An exposed phenylalanine sits in the middle of this site on an archaeal DUF59 domain-containing protein, with nonpolar residues on one side and charged ones on the other. The binder facing it is an 80-residue helical miniprotein. All structures and binding effects here are computed; none is measured.

Target sequence: MKPKKVLAVKRRLTRLIGTWKDPHTEQSLSETSQIQGLEVTETGKVNIAVVPERPHCPCCLFDLRDLRLKITQIKGVTSVEMIVTGVPAAERWTRVLNPQ

Starting binder: SERELARGILRAMFDAEDELIRLGKKYGATESELPRAVKALLRRIYRPEYEGNLAAFVRAMRRLVREFEKWARRLAAAKN

Here is the predicted structure of the unmutated complex.
């Protein structure tokens, strides 16, 4: 993927995150500290690190599943890895959010 | 204790998720249909106060699974 296309993917991803409202605060993800890391590779892989707004909330779990799905639908994205950090059982969160 | 409560809540949440995924596959819900339906049900069923009351949280998760199965059965019937 050419650098110009990687930048386009990054712009689309930033727009999605900037308009994605948290189910509890109704602030966008760009207005909170939930996004801890974000990378788009030359192959179109998205690596995103998140901290759920509430550490044991089912609403957060299914909101993140929906977000991951929406990221996979962005033009130029070939795969998505969503890593959960900063909460109890972060490994279990990460496993259930990344099918396969 | 607060630690035991948190562990019980997380267990109930993840057990419910496993069952919802199983039911979604059983009745043919797509990857997009499943989280959208669950989020809509949670809006009606779930209250943040349940996070301080394991018994109430467990009851809410069981209700979520029951209501999701009803929805999934209707989905399957509509696709046939």
């Amino acid at each position: 993927m050419k650098p110009k296309k990687v930048l386009a993917v990054k712009r689309r991803l930033t727009r999605l995150i900037g308009t994605w409202k948290d189910p509890h605060t109704e602030q966008s993800l760009s207005e909170t500290s939930q996004i801890q890391g974000l990378e788009v590779t030359e192959t179109g892989k998205v690596n995103i690190a998140v901290v759920p707004e509430r550490p044991h909330c089912p609403c957060c779990l299914f909101d993140l599943r929906d977000l991951r799905l929406k990221i996979t639908q962005i033009k130029g994205v070939t795969s998505v890895e969503m890593i959960v950090t900063g909460v109890p059982a972060a490994e279990r969160w990460t496993r259930v959010l990344n099918p396969q | 204790s607060e630690r035991e409560l948190a562990r019980g809540i997380l267990r109930a949440m993840f057990d419910a998720e496993d069952e919802l995924i199983r039911l979604g596959k059983k009745y043919g819900a797509t990857e997009s249909e499943l989280p959208r339906a669950v989020k809509a049900l949670l809006r009606r069923i779930y209250r943040p106060e349940y996070e301080g009351n394991l018994a109430a949280f467990v009851r809410a998760m069981r209700r979520l699974v029951r209501e999701f199965e009803k929805w999934a059965r209707r989905l399957a019937a509509a696709k046939n």

That phenylalanine is the target's Phe62. The binder's first helix lays Met13 and Phe14 against target Leu61 and Trp93, while its Glu17 and Asp18 pair with target Arg65 and Arg92. The second helix crosses Phe62 and reaches target Asp63, Asp66 and Leu69. Each step alters the parent, meaning the best design so far.

## Step 1: Lys39

We try lysine 39 to aspartate, and predicted binding drops. On the binder's second helix, Lys39 rests against target Phe62 and forms salt bridges with Asp63 and Asp66. The variant has no reliable pose, but an acid facing those acids would plausibly be repelled. Lysine stays.

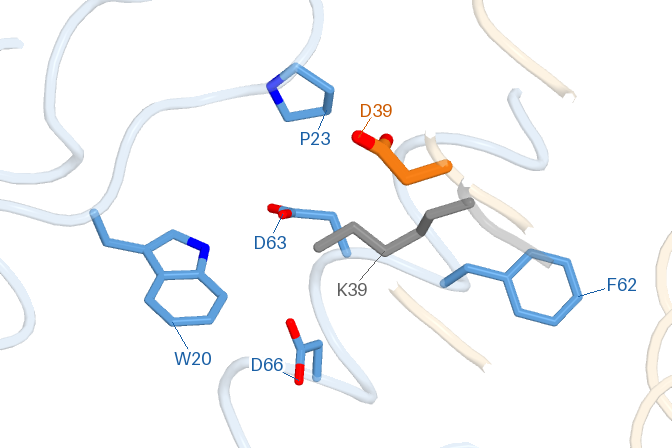
Lysine 39 to aspartate, with the old side chain gray, the new one orange, and target residues including Phe62, Asp63 and Asp66 blue. In every panel, a dashed line is a polar contact in that particular model; only those that persist from model to model count as bonds in the text.

## Step 2: Lys39 again

Changing lysine 39 to arginine is expected to weaken binding. The positive charge survives, yet the binder can no longer be placed with confidence. Charge alone seems insufficient: lysine's slimmer tip may fit target Asp63 and Asp66 better than a broad guanidinium group. The parent stands.

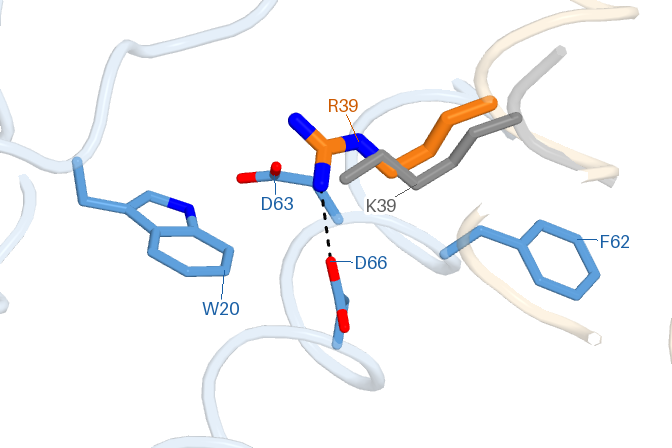
Lysine 39 to arginine, beside target Phe62, Asp63 and Asp66.

## Step 3: Ile9

Isoleucine 9 to arginine gives a binder predicted to match the parent. Both side chains lean from the first helix onto target His56, and arginine adds a hydrogen bond to it. Such bonds often gain little when water can supply the same. The swap is not kept.

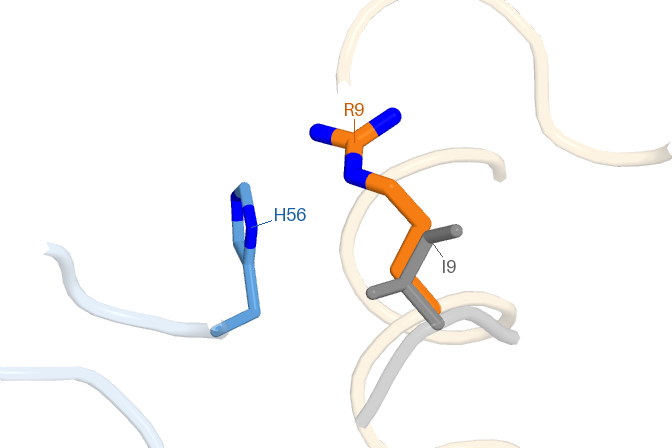
Isoleucine 9 to arginine, beside target His56.

## Step 4: Ser32

With serine 32 to tyrosine, modelled binding holds steady. Serine, on the second helix, only grazes target Leu69, whereas tyrosine lies against it and hydrogen-bonds to target Lys70. Binder Arg36 gains a salt bridge to target Asp66 but also nears the positive Lys70, so the effects may cancel. Serine stays.

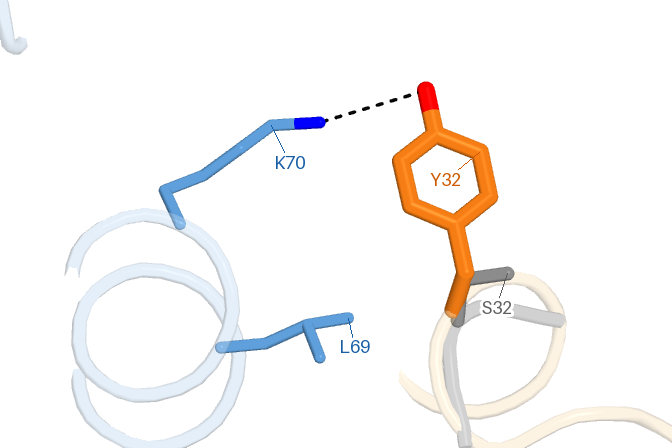
Serine 32 to tyrosine, with target Leu69 and Lys70.

## Step 5: Phe14

Swapping phenylalanine 14 to tyrosine should loosen binding, by prediction. The original ring nestles among target Leu61, Arg92, Trp93 and Val96. No dependable pose emerges for tyrosine, but its hydroxyl may be costly to bury in such greasy surroundings. We keep phenylalanine.

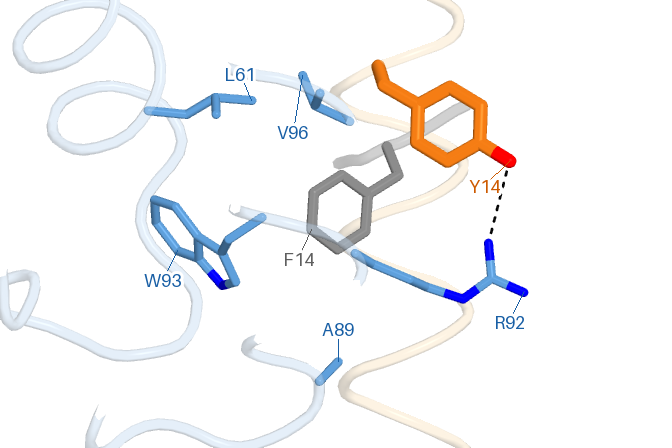
Phenylalanine 14 to tyrosine, among target Leu61, Arg92, Trp93 and Val96.

## Step 6: Second and fourth helices

Arginine 36 to asparagine, valine 38 to methionine, lysine 39 to glutamine and phenylalanine 57 to leucine together give a poorer predicted binder. In the parent, Arg36 skims target Asp66, Val38 meets target Phe62, and Phe57 meets target Pro58. The variant's placement is uncertain. Losing the Lys39 salt bridges is a reasonable suspect, given steps 1 and 2, but no swap is isolated and none is kept.

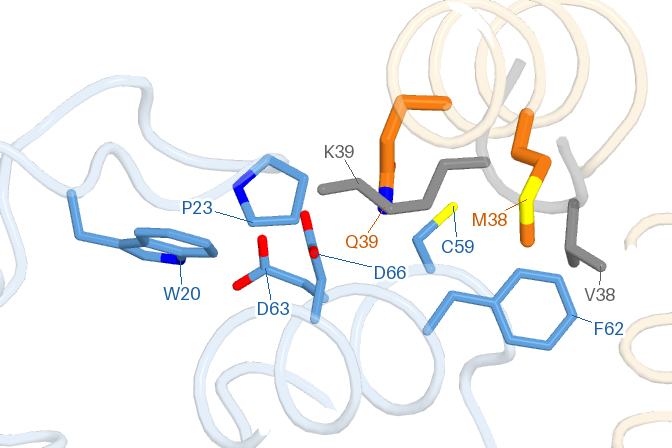
Lysine 39 to glutamine and valine 38 to methionine, near target Phe62, Asp63 and Asp66.

## Step 7: Val38

We try valine 38 to glutamate, and computed binding stays level. Glutamate preserves the contact with target Phe62 and adds a salt bridge to Arg65. Binder Leu42 and Leu64 come onto Phe62 as binder Leu34 leaves it. The cost of stripping water from a charge may offset the bridge. Valine remains.

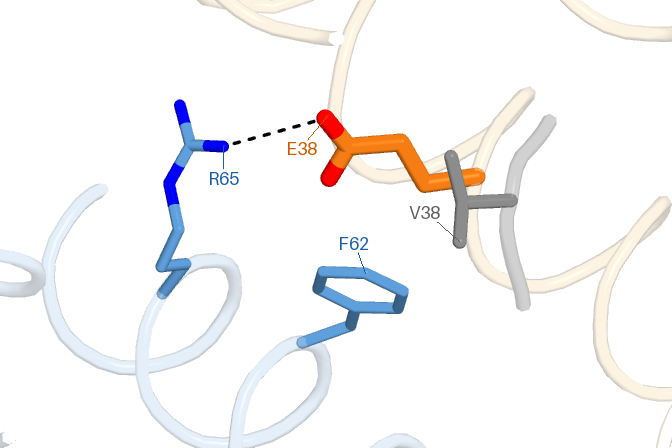
Valine 38 to glutamate, with target Phe62 and Arg65.

## Step 8: Ala6

Changing alanine 6 to lysine is expected to tighten binding. Alanine, early in the first helix, scarcely reaches target His56, while lysine lies against it. No salt bridge appears, so the benefit probably comes from the longer side chain covering the ring. Lys6 joins the parent.

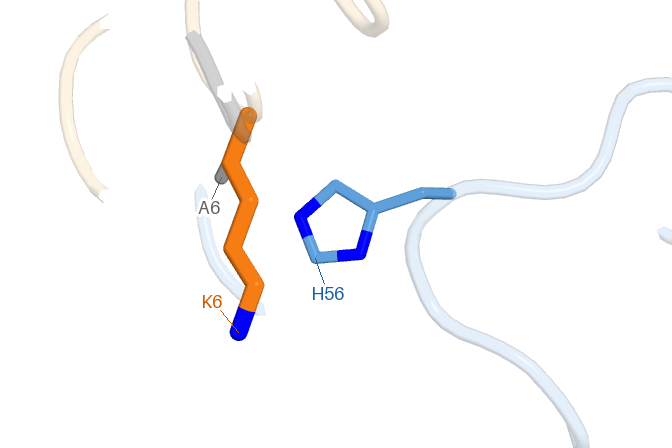
Alanine 6 to lysine, beside target His56.

## Step 9: Pro35

Proline 35 to leucine yields a far better predicted binder than the parent. Proline contacts only target Asp66, while leucine spans Arg65, Asp66 and Leu69. Binder Glu31 gains a salt bridge to target Arg65 and binder Leu42 reaches Phe62, although binder Lys39 gives up some packing. Leucine offers more nonpolar surface and restores the backbone NH that proline lacks, so both packing and helix geometry may benefit. Leu35 is carried forward.

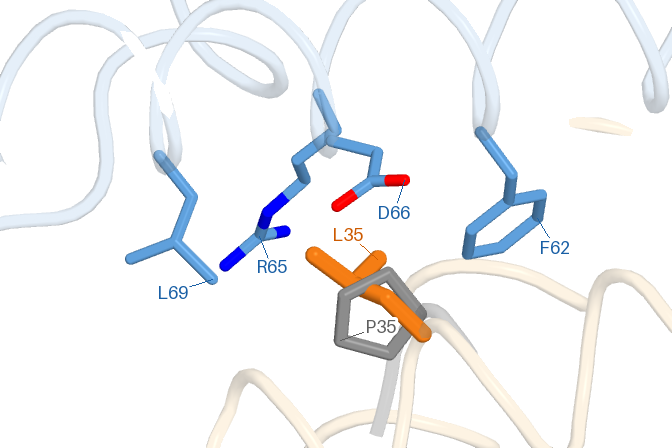
Proline 35 to leucine, with target Phe62, Arg65, Asp66 and Leu69.

## Step 10: Leu34

With leucine 34 to phenylalanine, predicted binding hardly moves. In this parent, Leu34 has no lasting contact with the target, and the larger ring reaches target Phe62. The contacts do not explain why this aromatic pairing earns so little. The parent is unchanged.

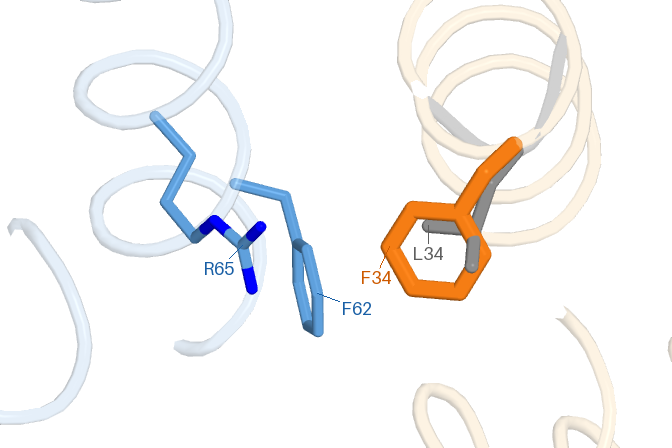
Leucine 34 to phenylalanine, near target Phe62 and Arg65.

## Step 11: Helices and loop

Combining isoleucine 9 to histidine, leucine 10 to valine, valine 38 to isoleucine and tyrosine 46 to methionine should make little difference to modelled binding. His9 only brushes target His56, and Val10 keeps His56 but loses target Pro88. Meanwhile, binder Met13 and Glu51 gain contacts with His56. Ile38 still meets target Phe62, and Met46, in a loop, still covers target Pro58 and Cys59. The set seems tolerated but is not adopted.

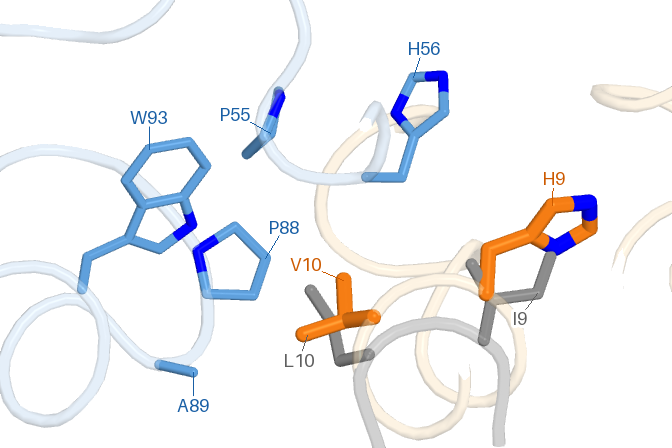
Leucine 10 to valine and isoleucine 9 to histidine, near target His56 and Pro88.

## Step 12: Ser32 again

We try serine 32 to arginine, and computed binding holds steady. Like serine, arginine makes only glancing contact with target Leu69, so its extra length apparently finds nothing useful to hold. The parent keeps serine.

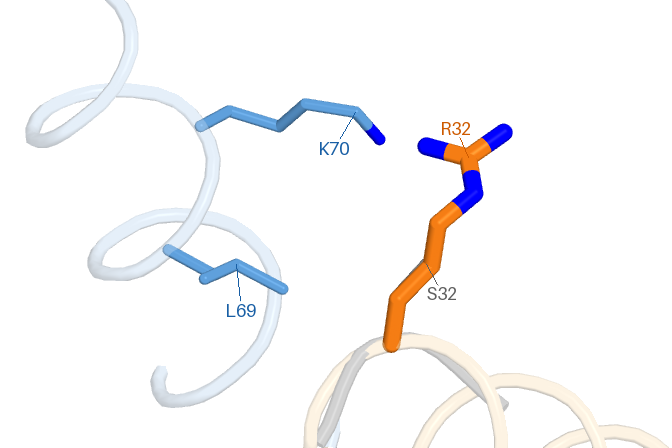
Serine 32 to arginine, with target Leu69 and Lys70.

## Step 13: First helix and loop

Lysine 6 to methionine, phenylalanine 14 to tyrosine, glutamate 17 to tyrosine and tyrosine 46 to phenylalanine are together expected to make binding much weaker. Met6 touches target His56 and Pro88, and Phe46 still covers target Pro58 and Cys59. However, Tyr14 loses target Leu61 and Trp93, and Tyr17 trades the salt bridge with target Arg65 for hydrogen bonds to that residue and the Val96 backbone. Binder Asp18 also parts from target Arg92. Step 5 makes Tyr14 a suspect, though the blame may be shared. All four are dropped.

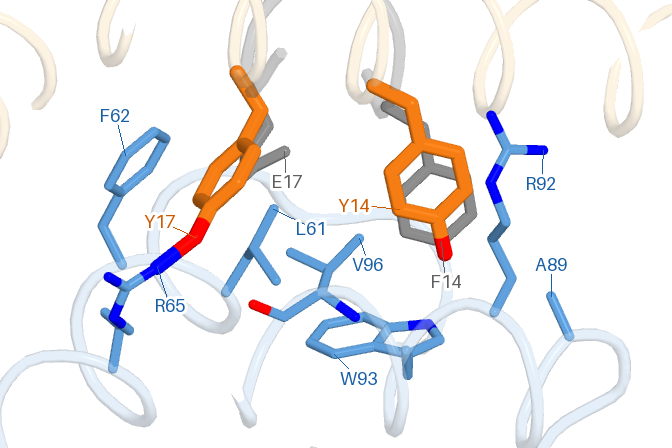
Phenylalanine 14 to tyrosine and glutamate 17 to tyrosine, among target Leu61, Arg65, Trp93 and Val96.

## Step 14: Phe14 again

Phenylalanine 14 to leucine makes a far poorer predicted binder. Leucine retains target Arg92 and Val96 but misses Leu61 and Trp93. Binder Leu10 slips from target His56 and Pro88 to Ala89, and binder Asp18 loses its salt bridge. Being nonpolar is apparently not enough: the ring's size and shape may seat this whole stretch of helix. Phe14 stays.

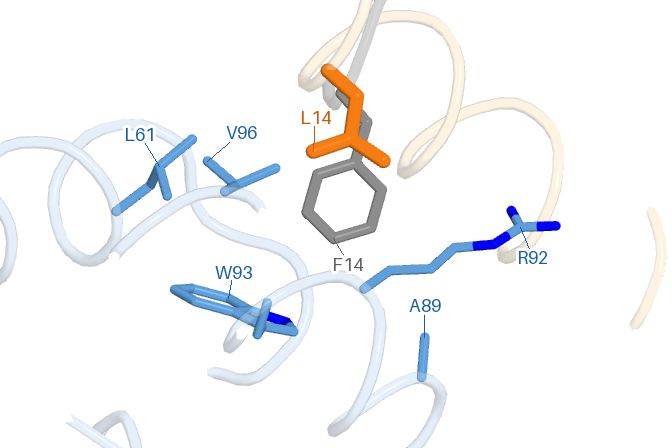
Phenylalanine 14 to leucine, among target Leu61, Arg92, Trp93 and Val96.

## Step 15: Across three helices

We try isoleucine 21 to glutamate, serine 32 to arginine, leucine 34 to phenylalanine and glutamate 51 to glutamine, and modelled binding rises. Glu21 turns simple packing against target Arg65 into a salt bridge. Gln51, on the third helix, gives up a bridge to target Arg54 but hydrogen-bonds to the backbone of target His56. Phe34 meets target Phe62, while Arg32 sits near the like charge of target Lys70.

The swaps at 32 and 34 are each neutral alone, which points toward Glu21 or Gln51, although the four may act jointly. All enter the parent.

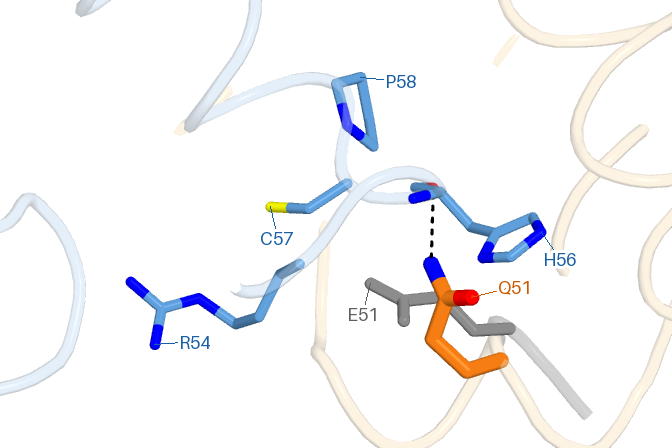
Glutamate 51 to glutamine, with target Arg54, His56, Cys57 and Pro58.

## Step 16: First and second helices

Methionine 13 to phenylalanine, aspartate 18 to serine, glutamate 31 to tryptophan and leucine 42 to arginine should, by prediction, weaken binding greatly. In the parent, Met13 and Leu42 together cover much of the target from His56 to Phe62, while binder Asp18 and Glu31 pair with target Arg92 and Arg65. The variant finds no convincing pose. Crowding, a buried charge and lost salt bridges could each contribute. The parent stands.

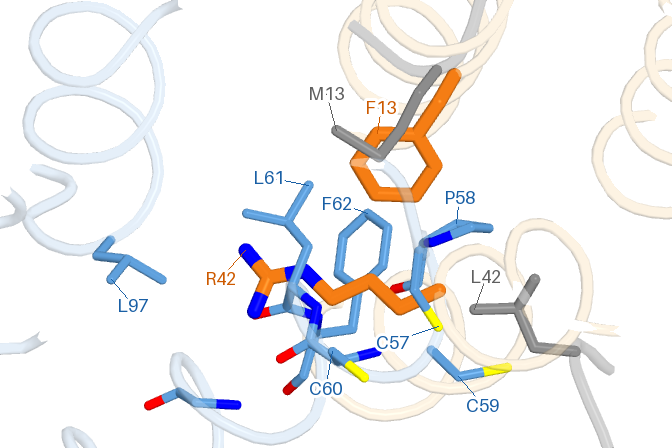
Methionine 13 to phenylalanine and leucine 42 to arginine, laid onto the earlier design's pose near target Pro58, Cys59, Leu61 and Phe62.

## Step 17: Positions 32, 46, 51 and 61

Arginine 32 to histidine, tyrosine 46 to phenylalanine, glutamine 51 to valine and methionine 61 to isoleucine leave predicted binding on par with the parent. His32 removes the like-charge approach to target Lys70, but Val51 loses the hydrogen bond to target His56. Phe46 lets go of target His24, which binder Pro48 picks up, and Ile61 stays on target Pro58. Small gains and losses may balance, and none of the swaps is kept.

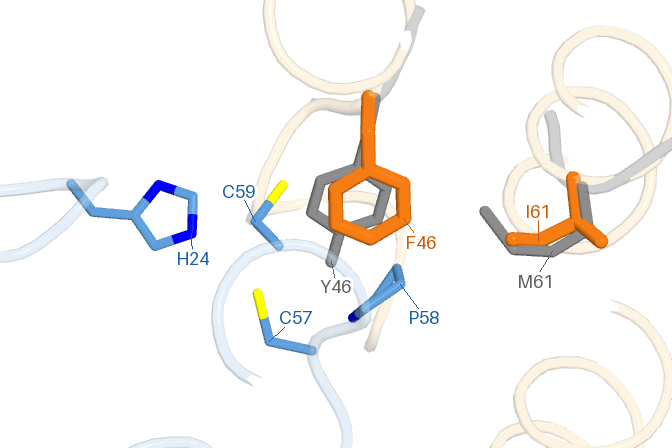
Tyrosine 46 to phenylalanine and methionine 61 to isoleucine, near target His24, Pro58 and Cys59.

## Step 18: Positions 9, 32, 70 and 72

With the binder's isoleucine 9 to valine, arginine 32 to aspartate, lysine 70 to arginine and alanine 72 to leucine, computed binding stays about the same. Val9 settles on target His56 and Asp32 forms a salt bridge with target Lys70, while binder Gln51 loses its hydrogen bond. Binder positions 70 and 72 make no persistent target contact before or after. Charge at position 32 seems to matter little, perhaps because water screens it. We keep the parent.

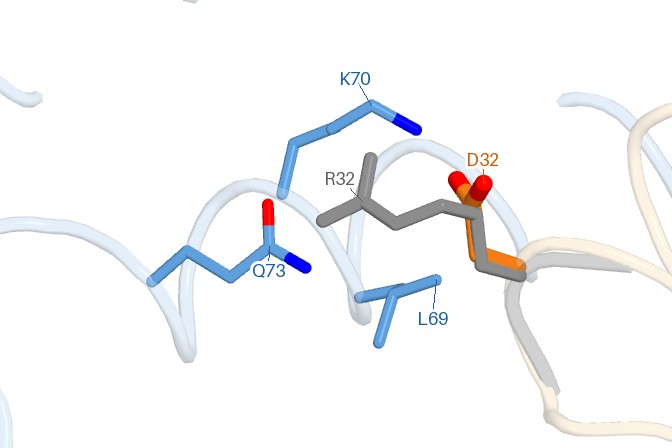
Arginine 32 to aspartate, with target Leu69, Lys70 and Gln73.

## The resulting design

The best design overall is that of step 15, predicted to bind far better than the start and modelled with a confident interface. It carries Lys6, Glu21, Arg32, Phe34, Leu35 and Gln51.

Final binder: SERELKRGILRAMFDAEDELERLGKKYGATEREFLRAVKALLRRIYRPEYQGNLAAFVRAMRRLVREFEKWARRLAAAKN

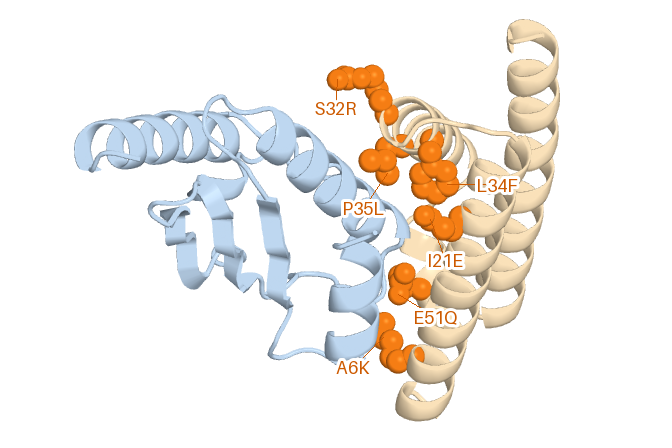
The whole final complex, with the target pale blue, the binder pale orange, and side chains that differ from the start as orange spheres.

## What this target wants

The predictions favor phenylalanine at binder position 14, against target Arg92, Trp93 and Val96, and lysine at 39, facing target Asp63 and Asp66. Leucine in place of proline at 35 brings the largest predicted gain, and a long side chain such as lysine at 6 helps beside target His56.

The favored design also covers target Pro58 and Phe62 with nonpolar side chains, including binder Met13 and Leu42. Around them, binder Glu17, Glu21 and Glu31 pair with target Arg65, and binder Asp18 with target Arg92, although none of these is tested alone. Binder positions 9, 32 and 38 accept varied chemistry, and extra polar contacts there bring little.

The predictions argue against tyrosine or leucine at 14, aspartate or arginine at 39, and disturbing the nonpolar center and its flanking salt bridges together. At positions 14 and 39, even a close chemical relative is expected to bind less well.